Tuning an antibody against a phage tail assembly chaperone-like protein

The starting design is an antibody Fv that sits mainly on the helices of its target, a phage tail assembly chaperone-like domain-containing protein from Alteromonadales. All structures and binding effects here are predicted; none are measured.

Target: MESQVSDFENQMPAEQLLAESKWATVKAIRDAHLKATDWVVVKHQEVGEALPEEFVAYRQALRDIPQTFDNPDEVVWPQKPAI

Starting design: VH: EVQLVESGGGLVQPGGSLRLSCAASGFTLSRYYMNWVRQAPGKGLEWVGEIKSKDDGGTTHYAESVKGRFTISRDDSKNSLYLQMNSLKTEDTAVYYCARIKAGMVGGVPVSRTLDPWGQGTTVTVSS VL: DIVMTQTPLSLSVTPGQPASISCKSSQSLYYYKGYTGLNWVLQKPGQSPQRLIYEKPNHSSGVPDRFSGSGSGTDFTLKISRVEAEDVGVYYCMQYLDPITFGQGTKLEIK

Predicted structure:
Amino acid sequence: MESQVSDFENQMPAEQLLAESKWATVKAIRDAHLKATDWVVVKHQEVGEALPEEFVAYRQALRDIPQTFDNPDEVVWPQKPAI
Amino acid sequence: EVQLVESGGGLVQPGGSLRLSCAASGFTLSRYYMNWVRQAPGKGLEWVGEIKSKDDGGTTHYAESVKGRFTISRDDSKNSLYLQMNSLKTEDTAVYYCARIKAGMVGGVPVSRTLDPWGQGTTVTVSS
Amino acid sequence: DIVMTQTPLSLSVTPGQPASISCKSSQSLYYYKGYTGLNWVLQKPGQSPQRLIYEKPNHSSGVPDRFSGSGSGTDFTLKISRVEAEDVGVYYCMQYLDPITFGQGTKLEIK
């Protein structure tokens, strides 16, 4: 009983669909980088220590990739901290 | 053109409810965290709350002054953000702005987050 | 919550003269490699707020070079090298280290 949105009203232009697909790839890569450093978070939590600043910043930069870049082709990945 | 437009403000009695809308254009809302900020008459800016992107869990965080009374939601298919305000008090009288999180990176180094753009605002008056 | 304290709260400046606004935070805003979570926002009369400067010395698109931000730790400054009539409004510092907080605002007026 809510008005239904027609398929034509929800269709995205081809250019927008391509960009969304590229963003999905960017997010998958970002999530892999986050996962690769989860062990550092767990390690410090187990000993009651704060996460080192460079890992805090690195992981925040990864989470912010979709909000940093307007164009997925221009994404520059933050450098993973040593260790 | 990247733009945010708020609507739904009005006059409401204490204890009442009101729902604000924020329509986004020129960018894909689903990628962004979104915020509500308010400004009481003659006063400065006060953060109200934030909603994360759905890819990051879609979770919400609120200022203590509104926690439990206000609810932020998003409808990414409509490129829209909402603020449900319940149990309104006279101190909730303000212009309400929505704003988009924009982050920065310089040479592969993360720098910070900011709010850009802001909407035009919609006025909420809570009065007997 | 991080308290942001601005001085002065009001500033009246002759056109062409410099202006300086101070913002102090109740705790260090250090983020990473010298960058901070500090931003400056301008609200012109009758308008919504707009981002002015995010992270030293970055400017939003269309912001004149006469605006500059500086500072670190807990002490930050916004400078306008030559105030023009279009610069009138209320300037806020803000920080995005959760939760977001704003300074009280500094009203800039032309003499």
């Amino acid at each position: 009983m809510e008005s239904q949105v027609s398929d034509f009203e929800n269709q995205m232009p081809a250019e927008q669909l391509l960009a969304e697909s590229k963003w999905a790839t960017v997010k998958a890569i970002r999530d892999a980088h986050l996962k690769a450093t989860d062990w550092v978070v767990v390690k410090h939590q187990e000993v009651g220590e704060a996460l080192p600043e460079e890992f805090v910043a690195y992981r925040q930069a990864l989470r912010d990739i979709p909000q940093t870049f307007d164009n997925p082709d221009e994404v520059v990945w933050p450098q993973k901290p040593a260790i | 053109e990247v733009q945010l437009v708020e609507s739904g403000g009005g006059l409401v009695q204490p204890g009442g409810s009101l729902r604000l809308s924020c329509a986004a254009s020129g960018f894909t809302l689903s990628r962004y965290y979104m915020n509500w900020v308010r400004q009481a008459p003659g006063k400065g800016l006060e953060w109200v709350g934030e909603i994360k992107s759905k890819d990051d869990g879609g979770t919400t965080h609120y200022a203590e002054s509104v926690k439990g009374r206000f609810t932020i939601s998003r409808d990414d298919s409509k490129n829209s953000l909402y603020l449900q305000m319940n149990s309104l008090k006279t101190e909730d009288t303000a212009v309400y702005y929505c704003a988009r999180i924009k982050a920065g990176m310089v040479g592969g180094v993360p720098v910070s987050r900011t709010l850009d753009p802001w909407g035009q605002g919609t006025t909420v008056t809570v009065s007997s | 919550d991080i308290v942001m304290t601005q001085t002065p709260l009001s500033l009246s400046v002759t056109p062409g003269q410099p202006a300086s606004i101070s913002c102090k935070s109740s705790q260090s805003l250090y983020y990473y490699k010298g960058y901070t979570g500090l931003n400056w926002v301008l609200q012109k009369p009758g308008q919504s707020p707009q981002r002015l400067i995010y992270e030293k010395p970055n400017h939003s698109s269309g912001v004149p070079d006469r605006f500059s931000g500086s500072g670190s730790g807990t002490d930050f400054t916004l400078k306008i090298s030559r105030v023009e009539a279009e610069d009138v409004g209320v300037y806020y510092c803000m920080q995005y280290l959760d939760p977001i907080t704003f300074g009280q605002g500094t009203k800039l007026e032309i003499k």

Numbering is sequential along each chain. Antibody residues are marked heavy or light; all others are the target's. Heavy Tyr32, Tyr33, Ile101 and Ala103 surround Gln67, while heavy Asp56, Lys102 and Arg113 form salt bridges with Arg30, Asp70 and Asp64, respectively. Each mutant is built on and compared with the template, the best design so far.

What do heavy Thr28→Asn and light Tyr31→Gln do to target engagement?

Result: Probably no change, so the template stays. Heavy position 28 loses a faint touch on Glu20, and light position 31 grazes Glu53 instead of Ala57 and Gln60. Such marginal contacts seem to matter little.

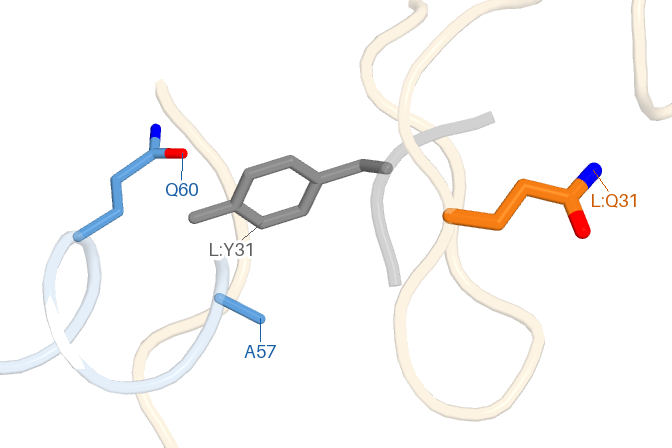
Light Tyr31→Gln near Ala57 and Gln60, with the old side chain gray, the new orange and target residues blue. These views use one predicted model apiece and draw its polar contacts as dashes; the text counts only contacts that most of the models share.

Heavy Tyr32→Asn, Asp56→Gln and Lys102→Gln: good idea or bad idea for binding?

Result: Bad idea; predicted binding drops. The glutamines give up the salt bridges to Arg30 and Asp70, while the asparagine loses tyrosine's hydrogen bond to Asp70 and scarcely reaches Gln67. Any of these losses could contribute.

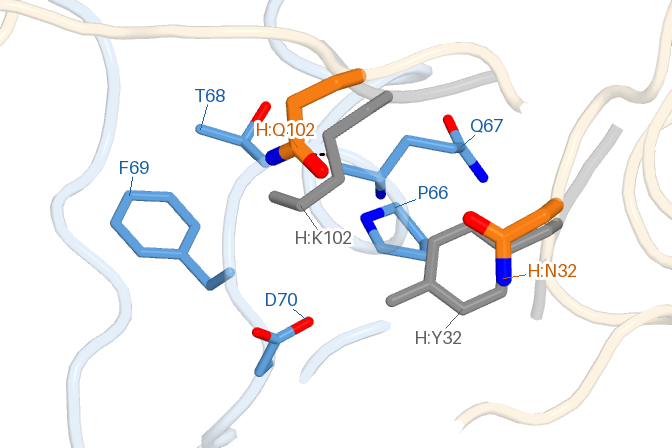
Heavy Lys102→Gln and Tyr32→Asn beside the stretch from Pro66 to Asp70.

How does light Tyr32→Ala look for binding?

Result: Poor; modelled binding deteriorates. Alanine still meets Ala57 but no longer covers Glu54, suggesting that the ring's reach is useful.

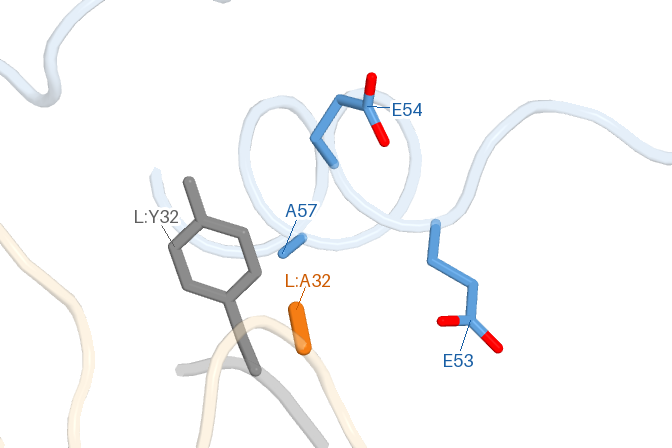
Light Tyr32→Ala with Glu53, Glu54 and Ala57.

Does heavy Val111→Thr raise, lower or preserve binding?

Result: It raises predicted binding, and this mutant becomes the template. Threonine is similar in size but more polar. Neither residue holds a steady target contact here, so contacts do not explain the gain.

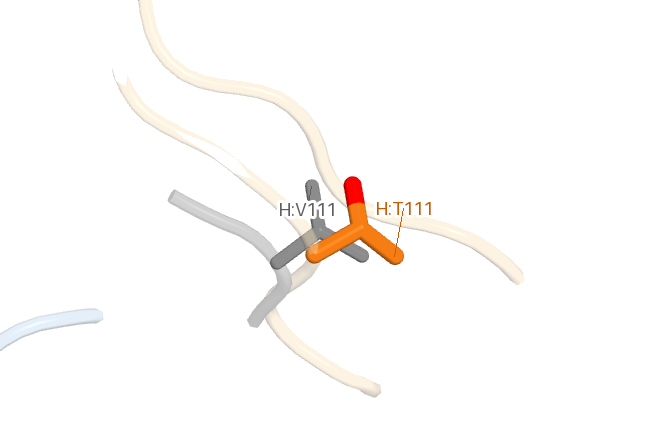
Heavy Val111→Thr, with no target residue close enough to draw.

What follows for target engagement from heavy Asp56→Tyr and Val109→Arg?

Result: Probably much weaker engagement. Tyrosine hydrogen-bonds to Arg30 and the Arg63 backbone but forfeits the Arg30 salt bridge, and the new arginine finds no steady partner. Heavy Tyr33 and Ile101 also lose contacts with Gln67. The missing negative charge may be part of the cost.

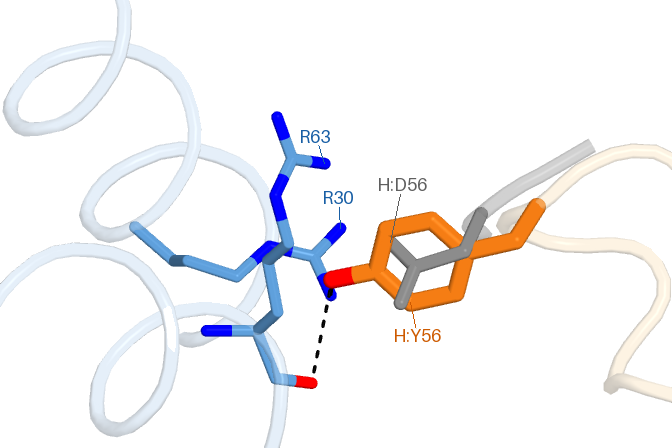
Heavy Asp56→Tyr with Arg30 and Arg63.

Is heavy Val109→Arg alone a good idea or a bad one?

Result: A bad one; computed binding drops, though less than with the pair, which suggests that heavy Asp56→Tyr adds harm. Arginine reaches Ala57 where valine has no steady contact, but heavy Tyr33 loses its backbone bond to Gln67, perhaps through a loop shift.

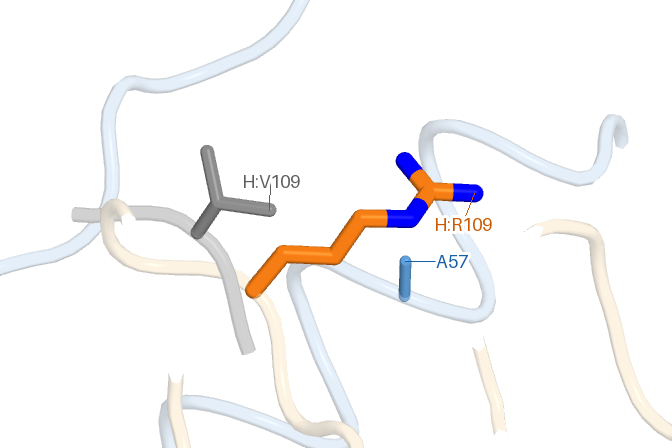
Heavy Val109→Arg beside Ala57.

How does binding look with heavy Asp55→Gln?

Result: Poor; it is expected to deteriorate. Glutamine lies against Arg30 as well as Lys27, yet the added contact may not repay removing a negative charge beside two positive residues.

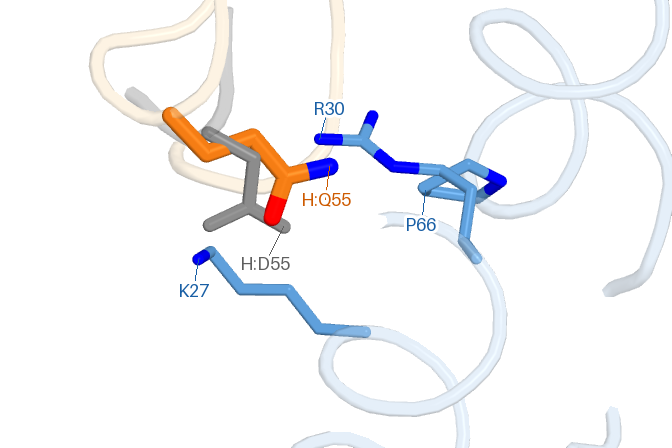
Heavy Asp55→Gln with Lys27, Arg30 and Pro66.

Do heavy Tyr32→Phe, heavy Ile101→Val and light Tyr30→Gly raise, lower or preserve binding?

Result: They raise it in the prediction, and all three enter the template. Phenylalanine and valine keep nonpolar surfaces against Gln67, while glycine gives up the Glu53 contact. Heavy Arg31 gains hydrogen bonds to the Pro66 and Phe69 backbones, and heavy Asp55 pairs with Lys27. No single mutation can take the credit.

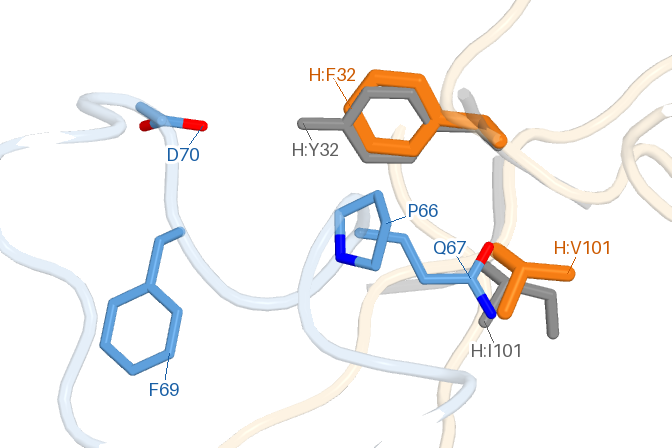
Heavy Tyr32→Phe and Ile101→Val with Pro66, Gln67, Phe69 and Asp70.

What happens to engagement with heavy Val101→Ile, Pro110→Ala and Arg113→Lys?

Result: It probably weakens. Lysine keeps the Asp64 salt bridge but lacks arginine's close fit against Gln60 and Asp64. Alanine leaves Ala57, and isoleucine only skims Gln67, so looser packing is a plausible cause.

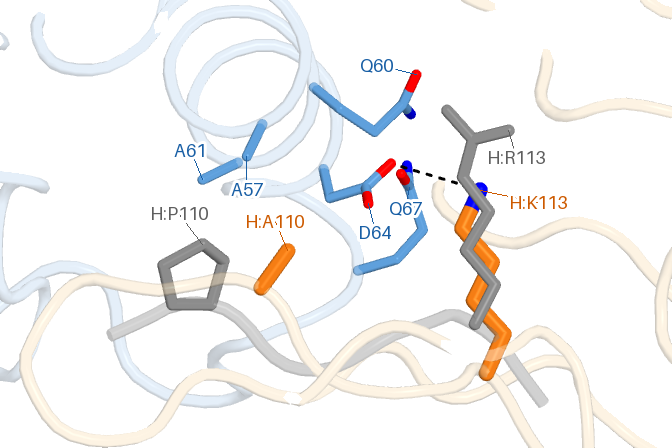
Heavy Arg113→Lys and Pro110→Ala with Ala57, Gln60, Ala61 and Asp64.

Heavy Phe32→Leu, Ala103→Gln and Met105→Tyr: good idea or bad?

Result: Bad; predicted binding drops sharply. Leucine only brushes Gln67, glutamine loses alanine's contact with Asp64, and tyrosine trades Pro78 for Thr68 and a bond to the Val76 backbone. Heavy Arg31 also loses its bonds to Pro66 and Phe69. Together they appear to disturb the fit around Gln67.

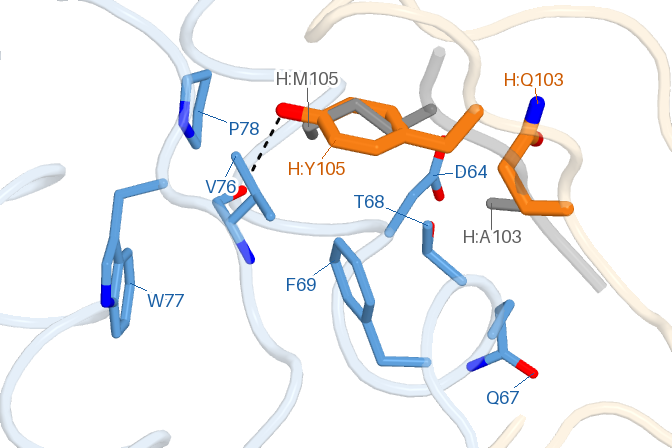
Heavy Met105→Tyr and Ala103→Gln with Asp64, Gln67, Thr68, Phe69 and Val76.

How do heavy Asp55→Asn, heavy Gly108→Ala and light Tyr32→Arg look for binding?

Result: Poor; computed binding deteriorates. Asparagine loses the Lys27 salt bridge, and alanine, like glycine, only grazes the target. Arginine might seem suited to Glu53 and Glu54, but it forms no salt bridge and loses the ring's broad contact.

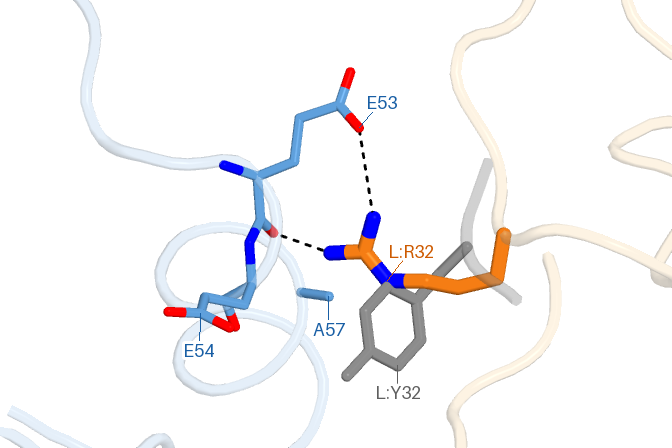
Light Tyr32→Arg with Glu53, Glu54 and Ala57.

Is binding raised, lowered or preserved by heavy Ser30→Trp and Ala103→Tyr?

Result: Greatly lowered, by prediction. The mutant cannot be placed reliably, so its contacts are unknown. The serine has no steady partner, whereas the alanine nestles among Asp64, Gln67 and Thr68, where a ring may not fit.

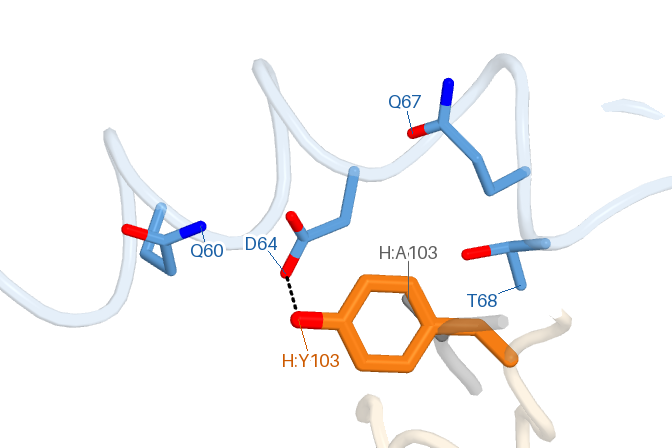
Heavy Ala103→Tyr with Gln60, Asp64, Gln67 and Thr68.

What is the consequence of heavy Val101→Asn for engagement?

Result: Probably far weaker engagement. A hydrogen bond to Gln67 replaces valine's nonpolar contact with it. That bond may not repay the cost of taking an amide out of water, a cost that valine and isoleucine avoid.

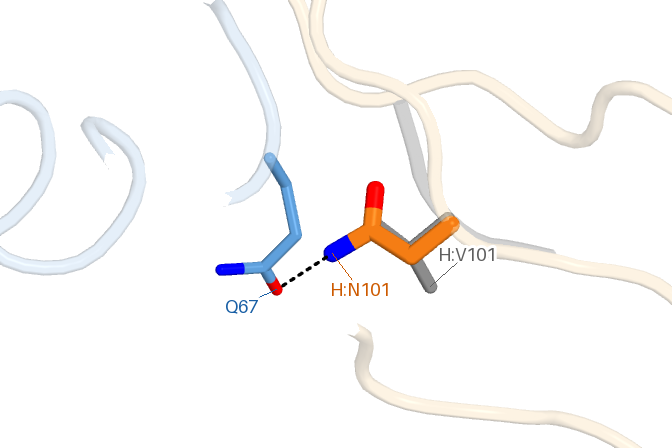
Heavy Val101→Asn beside Gln67.

Are heavy Gly108→Pro and Pro110→Ala a good idea or a bad one?

Result: A good one; predicted affinity rises, and both join the template. Unlike glycine, the new proline rests against Gln79, and their backbones hydrogen-bond. Alanine eases away from Ala57 and Ala61, while heavy Thr111 now meets Ala61 and hydrogen-bonds to Asp64. Moving the proline may reshape the loop, though neither mutation is tested alone.

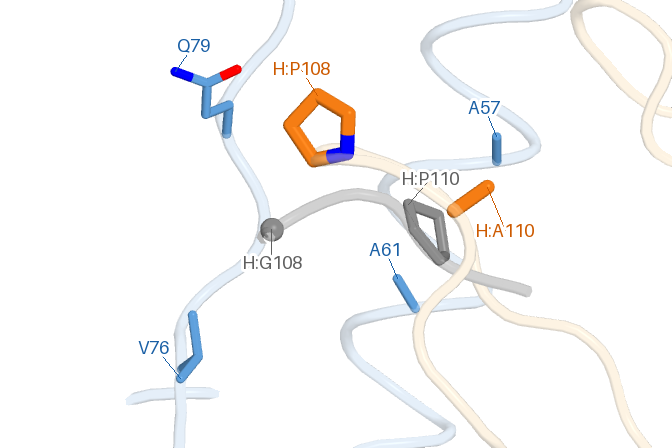
Heavy Gly108→Pro and Pro110→Ala with Ala57, Ala61, Val76 and Gln79.

How do heavy Pro108→Asp and Thr111→Gln look?

Result: Very poor; modelled binding deteriorates steeply. Aspartate loses the backbone bond to Gln79, and glutamine loses threonine's hold on Ala61 and Asp64. Either loss could matter.

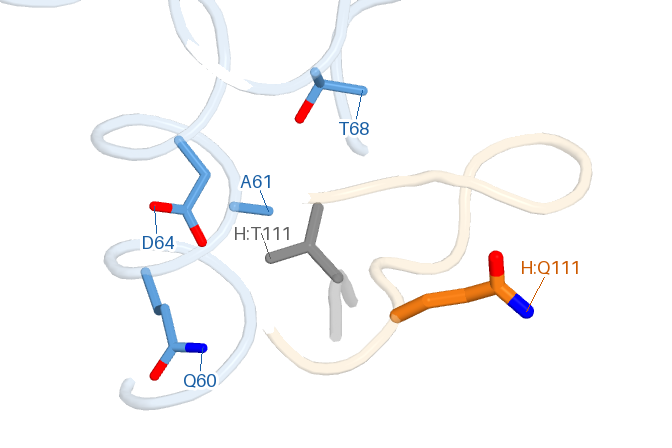
Heavy Thr111→Gln with Gln60, Ala61, Asp64 and Thr68.

The best design carries heavy Tyr32→Phe, Ile101→Val, Gly108→Pro, Pro110→Ala and Val111→Thr, plus light Tyr30→Gly. It is predicted to bind far better than the start, with a confidently modelled interface.

Final design: VH: EVQLVESGGGLVQPGGSLRLSCAASGFTLSRFYMNWVRQAPGKGLEWVGEIKSKDDGGTTHYAESVKGRFTISRDDSKNSLYLQMNSLKTEDTAVYYCARVKAGMVGPVATSRTLDPWGQGTTVTVSS VL: DIVMTQTPLSLSVTPGQPASISCKSSQSLGYYKGYTGLNWVLQKPGQSPQRLIYEKPNHSSGVPDRFSGSGSGTDFTLKISRVEAEDVGVYYCMQYLDPITFGQGTKLEIK

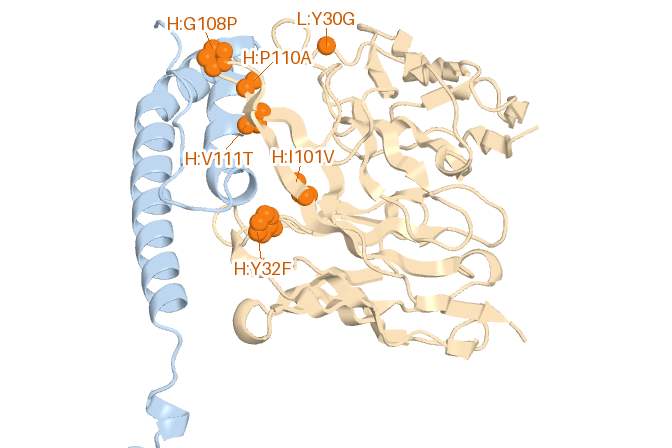
The final complex, with the target pale blue, the antibody pale orange and mutated side chains as orange spheres.

The predictions favor enclosing Gln67 with aromatic rings at heavy 32 and 33, a nonpolar side chain at heavy 101 and a small one at heavy 103. Around this core they favor matched charges: aspartates at heavy 55 and 56 facing Lys27, Arg30 and Arg63, and heavy Arg113 facing Asp64. Heavy Pro108 against Gln79, heavy Thr111 against Asp64 and light Tyr32 over Glu54 extend the interface. They disfavor an amide at heavy 101, arginine at heavy 109, neutralizing those aspartates, losing the light Tyr32 ring and, judging only from combined mutations, bulk at heavy 103.